A binder for this site had to reconcile a dense run of positive charge with exposed strand edges and scattered hydrophobic side chains. The target was a twin-arginine translocation (Tat) pathway signal sequence from Halobacteriales, and the starting design was a 79-residue minibinder. All structures and binding effects described here, however plausible, were computed rather than measured.

Target: MKRRRFLQTAGFGATVVGSGCMGGGGEVVVSVKQDIRVDPHEAWIKERIPDVSDPGGEIQYIVKADIPFNVYFFTDREQFEQYDTYIKGREPDETPPGNPKFSQTAVQPEGSDIYRASTDDGGARESLDAPGPYFFAVDHSNYRMETRVEDYDDPLKAFVDLTVIRNKLPL

Starting binder: VTITVVYDKSDDDFEEEFELENGVIVTYYAEDGLLLREIEIDGEELEKDNFILDSDKEVEQIEYIDGELVTITIIINYQ

A model of the two together, with the target as the first chain:
């Protein structure tokens, strides 16, 4: 059963959300909290993250799953395009590692069945000083990881909690 | 702008389409146990997104779509 809705609500919700949810007066430009499924050799990619480097921005993320995965964060479109070429089953000219502060291999804490990647201190807000564009990927592929998917060939079921904030301009 | 998606998990044919004032089309649909989203600007598909359909939690998202800040609330029902 298919439904079509035309919602044209010109509300103040964006202003209220941006001002009411974030201490310090920043504007939330991305907020994602969802469970995702990433099949072998694929990635979940969040694009259209606004450049927050002027006047400054912050990023916070936690990604959790029950099998290994990587997070790649690109701040350079050409580097992202090499990654995207690989994910689409083609051969890129190179395999850039992404931004080193925010790209990582998920770790499994001792005594846990959960693999986790996050910003520092278990998911704190951190400064995002690099200019955009930005690309955030939850990776279930062999990109820079020889034969990982062959060892872990189930679908990646992950929870993603990602927030990006543009700081206010000082007067 | 605010979009509210009320997803009935028992509806295998679920599909809802939202057209923003500037003609951007946001479509949510069920497929293979997932809730998927497609965003279309000027006939170009920009993003697919997915949700695992085993939760009854309300999901809120905030993002820019074609320069507009959009708040999206997804309500999952088990009717």
């Amino acid at each position: 059963m298919k439904r079509r809705r035309f919602l044209q609500t010109a509300g103040f919700g964006a202003t209220v959300v941006g001002s009411g949810c974030m201490g310090g007066g920043g504007e939330v430009v991305v907020s994602v909290k969802q469970d995702i499924r990433v099949d072998p050799h694929e990635a979940w990619i969040k694009e259209r993250i606004p450049d927050v480097s002027d006047p400054g921005g912050e990023i916070q993320y936690i990604v959790k799953a029950d099998i290994p995965f990587n997070v790649y964060f690109f701040t350079d479109r050409e580097q992202f395009e090499q990654y995207d070429t690989y994910i689409k089953g083609r051969e890129p000219d190179e395999t850039p590692p992404g931004n080193p502060k925010f790209s990582q291999t998920a770790v499994q804490p001792e005594g846990s069945d959960i693999y986790r990647a996050s910003t520092d201190d278990g998911g704190a807000r951190e400064s995002l000083d690099a200019p955009g564009p930005y690309f955030f990927a939850v990776d279930h592929s062999n990109y820079r990881m020889e034969t990982r998917v062959e060892d872990y060939d189930d679908p990646l079921k992950a929870f993603v909690d990602l927030t990006v904030i543009r700081n206010k301009l000082p007067l | 702008v605010t979009i509210t998606v009320v997803y009935d998990k028992s509806d295998d044919d679920f599909e809802e389409e939202f057209e923003l004032e500037n003609g951007v089309i946001v479509t949510y649909y069920a497929e293979d146990g997932l809730l998927l989203r497609e965003i279309e600007i000027d006939g170009e598909e920009l993003e697919k997104d997915n949700f695992i359909l085993d939760s009854d939690k309300e999901v809120e998202q905030i993002e820019y779509i074609d320069g507009e800040l959009v708040t999206i609330t997804i309500i999952i029902n088990y009717q």

The binder's second strand lay along the target's basic N-terminus, while its fifth and sixth strands met the region from target Glu27 to Pro50. Each variant was made from, and compared with, the best design so far, called the reference.

## Variant 1: V6E, E45V, E63Q

Binder Val6 and Glu45 had no steady target contact, while Glu63 formed salt bridges with target Lys46 and Arg48. Compared with the starting reference, the variant showed a large gain in predicted affinity and replaced it.

Gln63 hydrogen-bonded to target Lys46, which also gained a salt bridge with binder Asp49. Target Arg48 gained a hydrogen bond to the backbone of binder Leu46 and no longer lay near binder Arg37. This rearrangement of charges may have helped, although effects from the non-contacting Glu6 and Val45 could not be excluded.

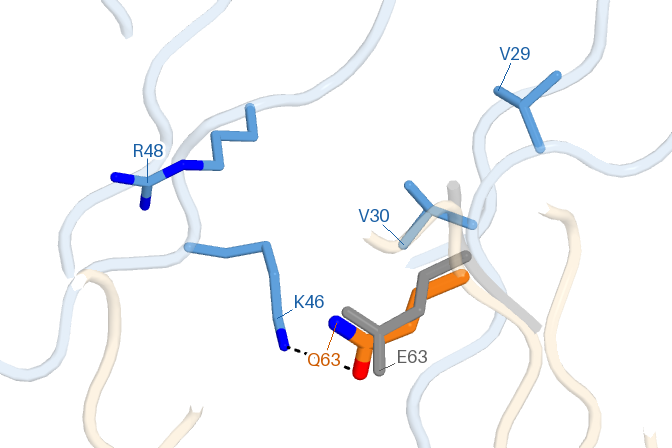
E63Q near target Val29, Val30, Lys46 and Arg48, with the old side chain gray, the new one orange and target residues blue. Throughout, dashed lines are the polar contacts of just the one model drawn; some don't hold up in repeat predictions, and the text doesn't count them.

## Variant 2: E60I, E68P

Binder Glu60 grazed target Ser31 and Lys33, and Glu68 hydrogen-bonded to target Thr9. Predicted affinity declined steeply from the reference. No reliable pose emerged. Proline lacks a backbone NH and may have disrupted the seventh strand, but its effect was not isolated.

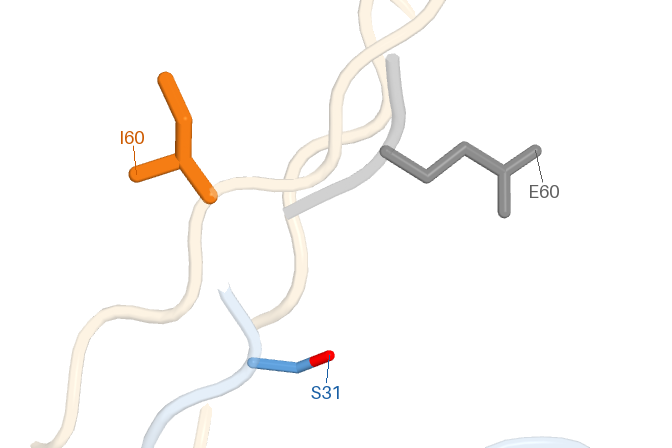
E60I near target Ser31, overlaid on the earlier pose.

## Variant 3: E16W, L34Q, N50Y

Binder Glu16 formed a salt bridge with target Arg5, and Leu34 rested against target Arg37. Binder Asn50 packed against target Ile36 and hydrogen-bonded with Gln34 and the Arg37 backbone. For predicted binding, the combination was very harmful. The binder could not be placed confidently; a lost charge pair and crowding at position 50 were both plausible causes.

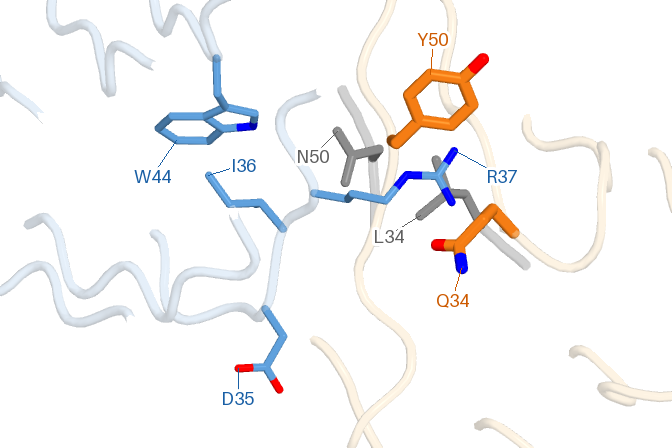
N50Y and L34Q near target Asp35, Ile36, Arg37 and Trp44, overlaid on the earlier pose.

## Variant 4: E19G, I62V, E68R

Binder Glu19 paired through its backbone with target Arg5 and Leu7 and touched Phe6. Binder Ile62 paired with target Ser31 and touched Val28, while Glu68 bonded to target Thr9. The variant showed much poorer predicted binding, and its pose was uncertain. Glycine may have loosened the paired strand, while valine offered less packing surface and arginine brought positive charge toward a basic segment.

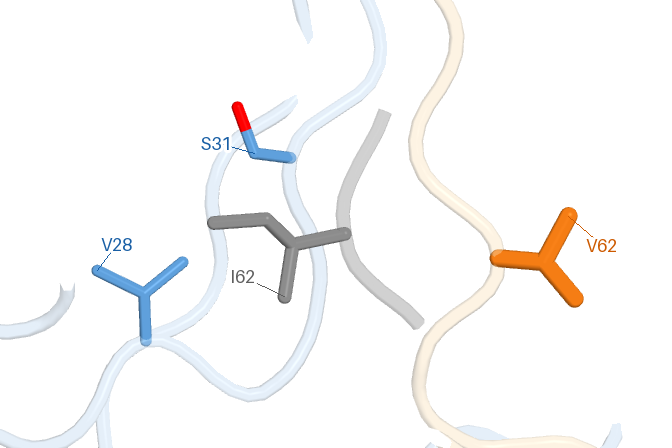
I62V near target Val28 and Ser31, overlaid on the earlier pose.

## Variant 5: F14Y, N50F

Binder Phe14 only brushed target Met1, whereas Asn50 engaged target Gln34, Ile36 and Arg37. The pair was computed to be strongly unfavorable and gave no dependable pose. An aromatic ring probably suited the position of the small, hydrogen-bonding asparagine poorly, though F14Y might have contributed.

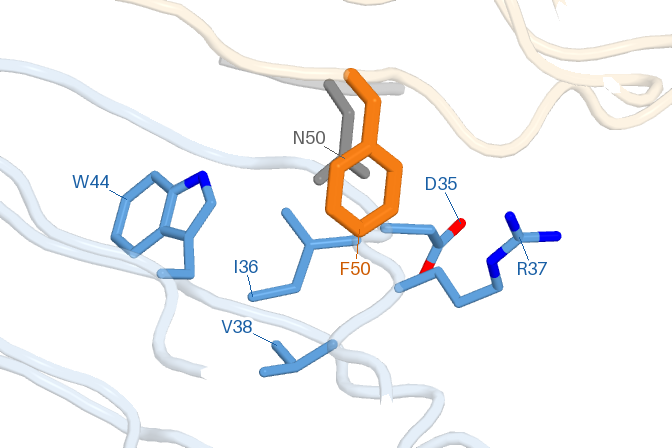
N50F near target Asp35, Ile36, Arg37, Val38 and Trp44, overlaid on the earlier pose.

## Variant 6: F14W, E19V, L34Q

Binder Phe14 skimmed target Met1, Glu19 paired with the target's first strand beside Phe6, and Leu34 touched target Arg37. The model suggested that these mutations left affinity far lower than before. No convincing complex formed. Valine generally suits strands, so lost negative charge or either accompanying mutation seemed likelier causes than poor strand propensity.

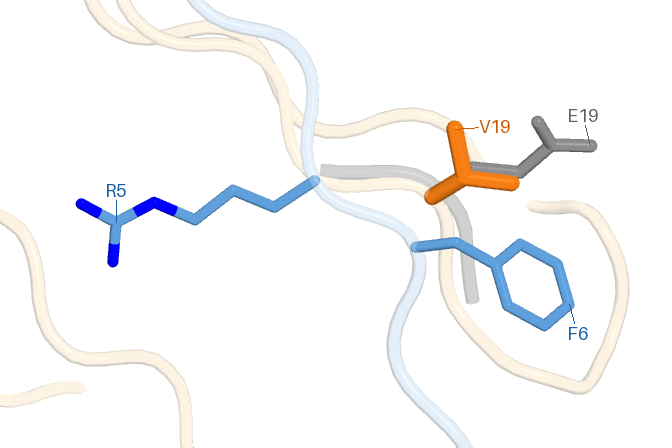
E19V near target Arg5 and Phe6, overlaid on the earlier pose.

## Variant 7: E16K, E68D

Binder Glu16 was paired with the charge of target Arg5, and Glu68 with the polar Thr9. Against the reference, the variant showed a large loss of predicted affinity. Its placement was unresolved. Lysine would be expected to repel the target's arginines, and the shorter aspartate may have fallen short of Thr9.

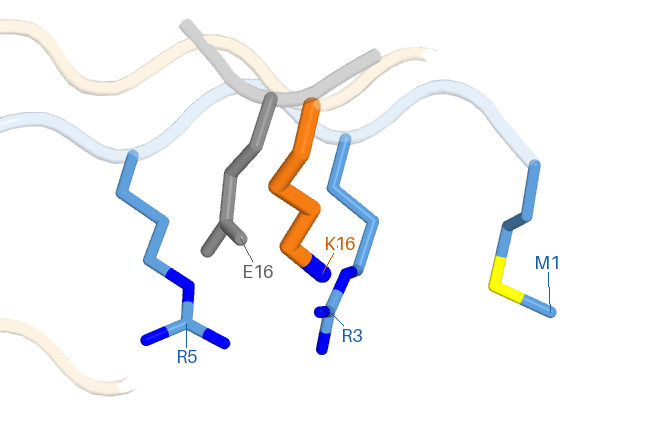
E16K near target Met1, Arg3 and Arg5, overlaid on the earlier pose.

## Variant 8: R37E, I41Q

Binder Arg37 sat near the like charge of target Lys46, and Ile41 had no steady target contact. Predicted affinity improved over the reference, and both mutations were carried forward.

Neither new residue made a lasting contact, although binder Val1 now packed against target Leu7. Relief of repulsion was a plausible explanation, requiring no new salt bridge, but the share of I41Q remained unknown.

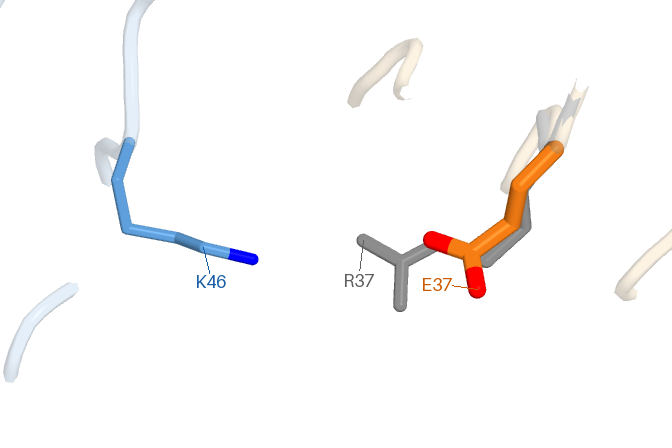
R37E near target Lys46.

## Variant 9: Q61D, I62Y, Y64D

Binder Gln61 hydrogen-bonded to target Gln34, and Ile62 lay against target Val28 and Ser31. Binder Tyr64 bonded to target Glu27 and covered Val29 and Pro50. For modelled binding, these mutations were harmful.

Asp61 turned to target Val32 and the Lys33 backbone. Tyr62 kept the Ser31 pairing but lost Val28, and Asp64 kept Pro50 and gained a backbone bond to Arg48 but lost Glu27 and Val29. The new contacts apparently did not repay the lost packing and hydrogen bonds.

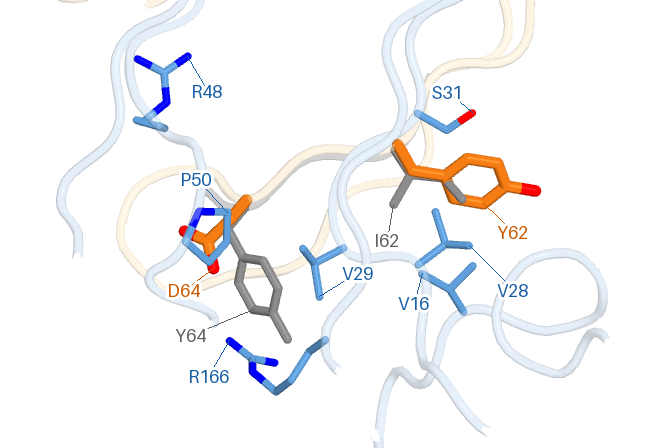
I62Y and Y64D near target Val16, Val28, Val29, Ser31, Arg48, Pro50 and Arg166.

## Variant 10: V24T, E47L

Binder Val24 made no steady target contact, while binder Glu47 formed a salt bridge with target Lys46. The variant showed far poorer predicted binding. Thr24 remained off the interface, and Leu47 lay against the target's own Glu47. Trading a charge pair for a nonpolar group beside a carboxylate was probably costly; contacts with target Met1 and Leu7 also disappeared.

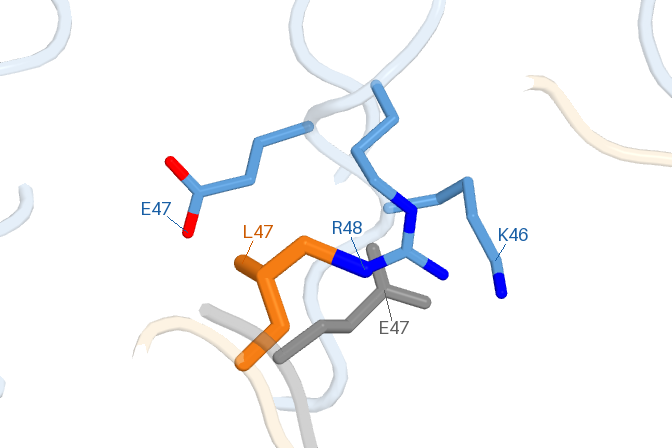
E47L near target Lys46, Glu47 and Arg48.

## Variant 11: E15D, N50D, I52V

Binder Glu15 paired with the backbone of target Met1 and Arg3 and touched Lys2, while Asn50 bonded to the target Arg37 backbone. Binder Ile52 paired with target Asp35 and packed against Ile36, Arg37 and Lys157. The set was predicted to be highly unfavorable, leaving no trustworthy pose. Although each mutation looked conservative, aspartate favors strands less than glutamate and lacks asparagine's side-chain hydrogen-bond donor, and valine fills less space than isoleucine.

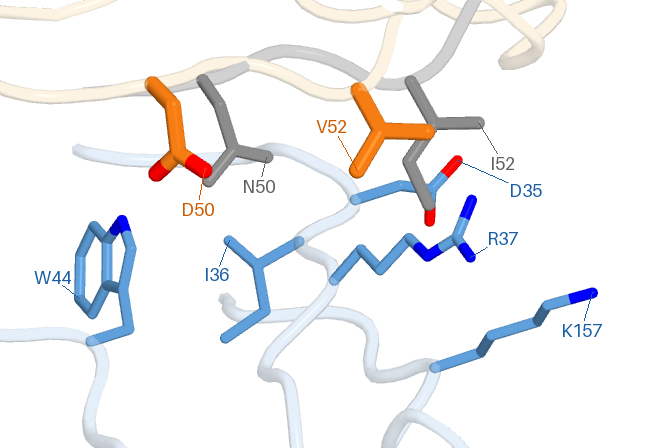
I52V and N50D near target Asp35, Ile36, Arg37, Trp44 and Lys157, overlaid on the earlier pose.

## Variant 12: L46Q, Y64L

Binder Leu46 leaned on target Arg48, and Tyr64 engaged target Glu27, Val29 and Pro50. The model put affinity far lower than before.

Gln46 scarcely reached Arg48. Leu64 retained Pro50 and bonded through its backbone to Arg48, while binder Leu69 took up packing against Glu27 and Val29. As with Y64D, the Glu27 hydrogen bond vanished, suggesting that tyrosine's ring and hydroxyl both served this patch.

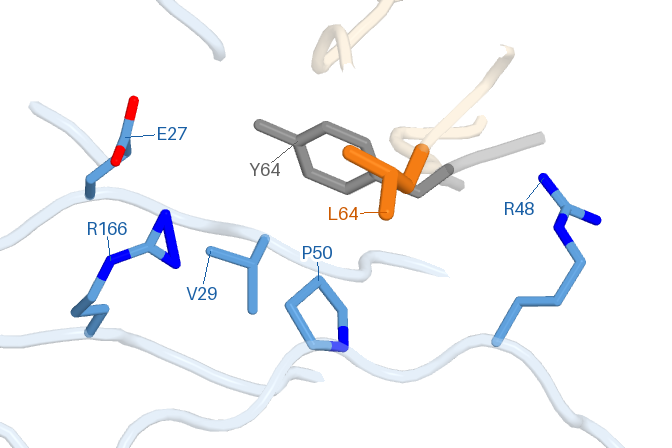
Y64L near target Glu27, Val29, Arg48, Pro50 and Arg166.

## Variant 13: D13M, E16Q

Binder Asp13 hydrogen-bonded to the target Met1 backbone, and Glu16 now bridged target Arg3 and Arg5. Relative to the reference, the variant lost much of its predicted affinity.

The pose shifted: Met13 grazed target Lys2 and Arg4, Gln16 grazed Phe6 and Gln8, and binder Val1 and Ile3 left target Leu7. The acidic side chains had probably helped hold the strands in register.

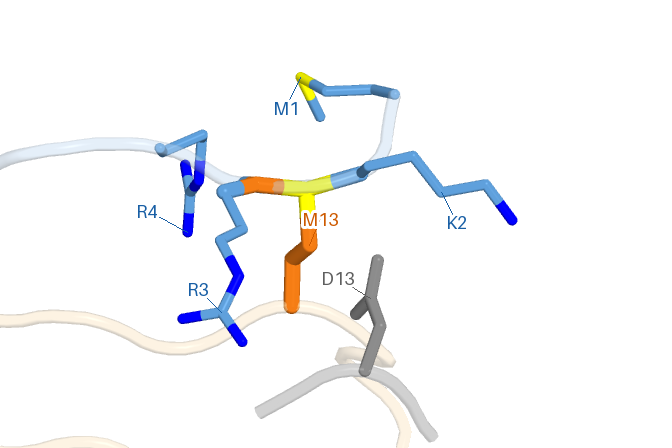
D13M near target Met1, Lys2, Arg3 and Arg4.

## Variant 14: E15R, I52F

Binder Glu15 paired with target Met1 and Arg3 beside Lys2, and Ile52 paired with target Asp35 amid Ile36, Arg37 and Lys157. Computed affinity fell sharply from the reference.

Arg15 still touched Lys2 but lost the Met1 pairing, and binder Asp11 and Asp13 also released Met1. Phe52 kept its neighbors but lost the backbone bond to Asp35. Charge repulsion and excess bulk, respectively, may have frayed these strand pairings.

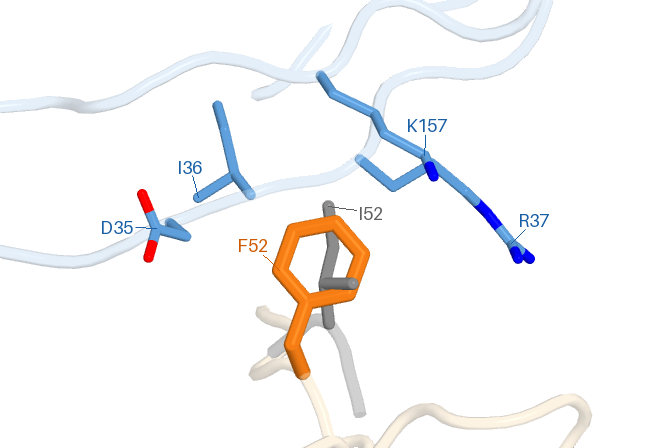
I52F near target Asp35, Ile36, Arg37 and Lys157.

## Variant 15: I3Y, N50Y, I52M

Binder Ile3 packed against target Leu7, while Asn50 and Ile52 gripped target Gln34 through Arg37. For predicted binding, the mutations were severely harmful, and no pose was credible. A ring at position 50 again accompanied a loss, but replacing the strand-favoring isoleucines could also have explained it.

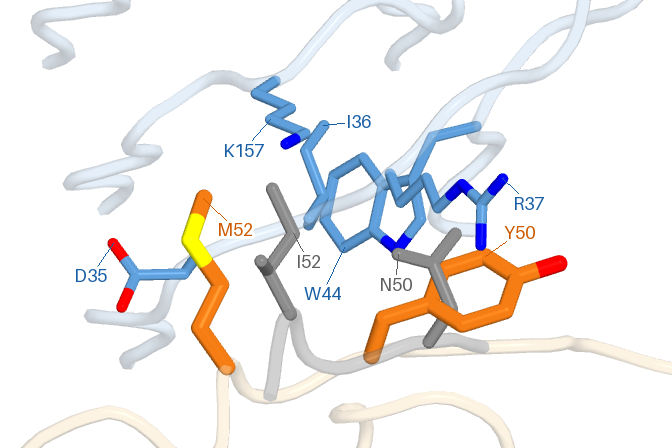
N50Y and I52M near target Asp35, Ile36, Arg37, Trp44 and Lys157, overlaid on the earlier pose.

## Variant 16: F14R, E17Q

Binder Phe14 lightly touched target Met1. Binder Glu17 paired with the backbone of target Arg3 and Arg5 and formed a salt bridge with Arg4. The variant showed poorer predicted binding. The pose moved, and neither new residue held a steady contact. Glutamine preserved glutamate's shape, so the more positive charge left by both mutations was the likely cause.

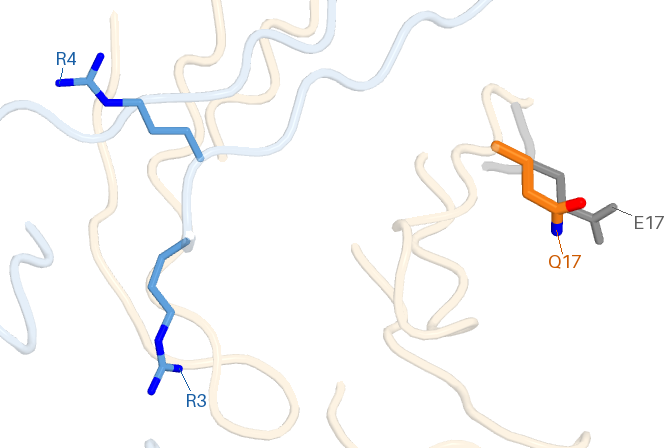
E17Q near target Arg3 and Arg4.

## What the predictions favored

The best design was variant 8, carrying V6E, R37E, I41Q, E45V and E63Q. Its interface was modelled with confidence, and its predicted binding far exceeded that of the start.

Final binder: VTITVEYDKSDDDFEEEFELENGVIVTYYAEDGLLLEEIEQDGEVLEKDNFILDSDKEVEQIQYIDGELVTITIIINYQ

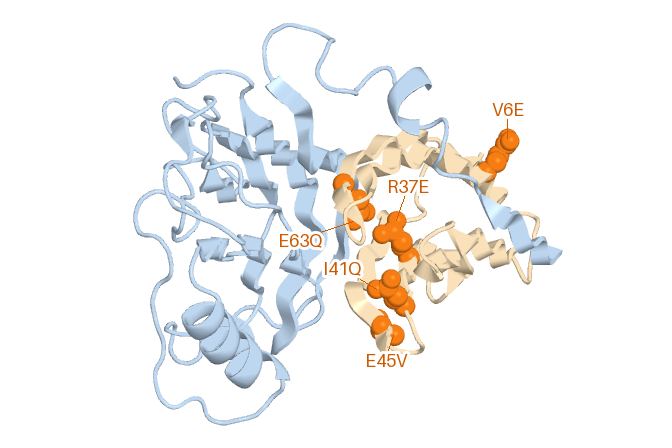
The final complex, with the target pale blue, the binder pale orange and side chains differing from the start as orange spheres.

Because mutations always came in groups, preferences at single positions remained inferences. Along the target's basic N-terminus, the predictions favored an acidic binder strand: Glu15, Glu17 and Glu19 paired backbones, Glu16 and Glu17 bridged arginines, and Asp13 held target Met1. Binder Val1, Ile3, Phe18 and Leu20 supplied nonpolar packing around target Leu7.

Along target Gln34 to Arg37, they favored a small amide at binder position 50 and isoleucine at 52. Binder Ile62 and Tyr64 suited the patch around target Val28 and Val29, with the tyrosine also bonding to Glu27. Near target Lys46, they favored binder Glu47 and Asp49, with a neutral amide accepted at 63 and an acid in place of arginine at 37. They disfavored added positive charge facing the target's basic residues, aromatic bulk at binder positions 50 and 52, and glycine or proline within the contacting strands.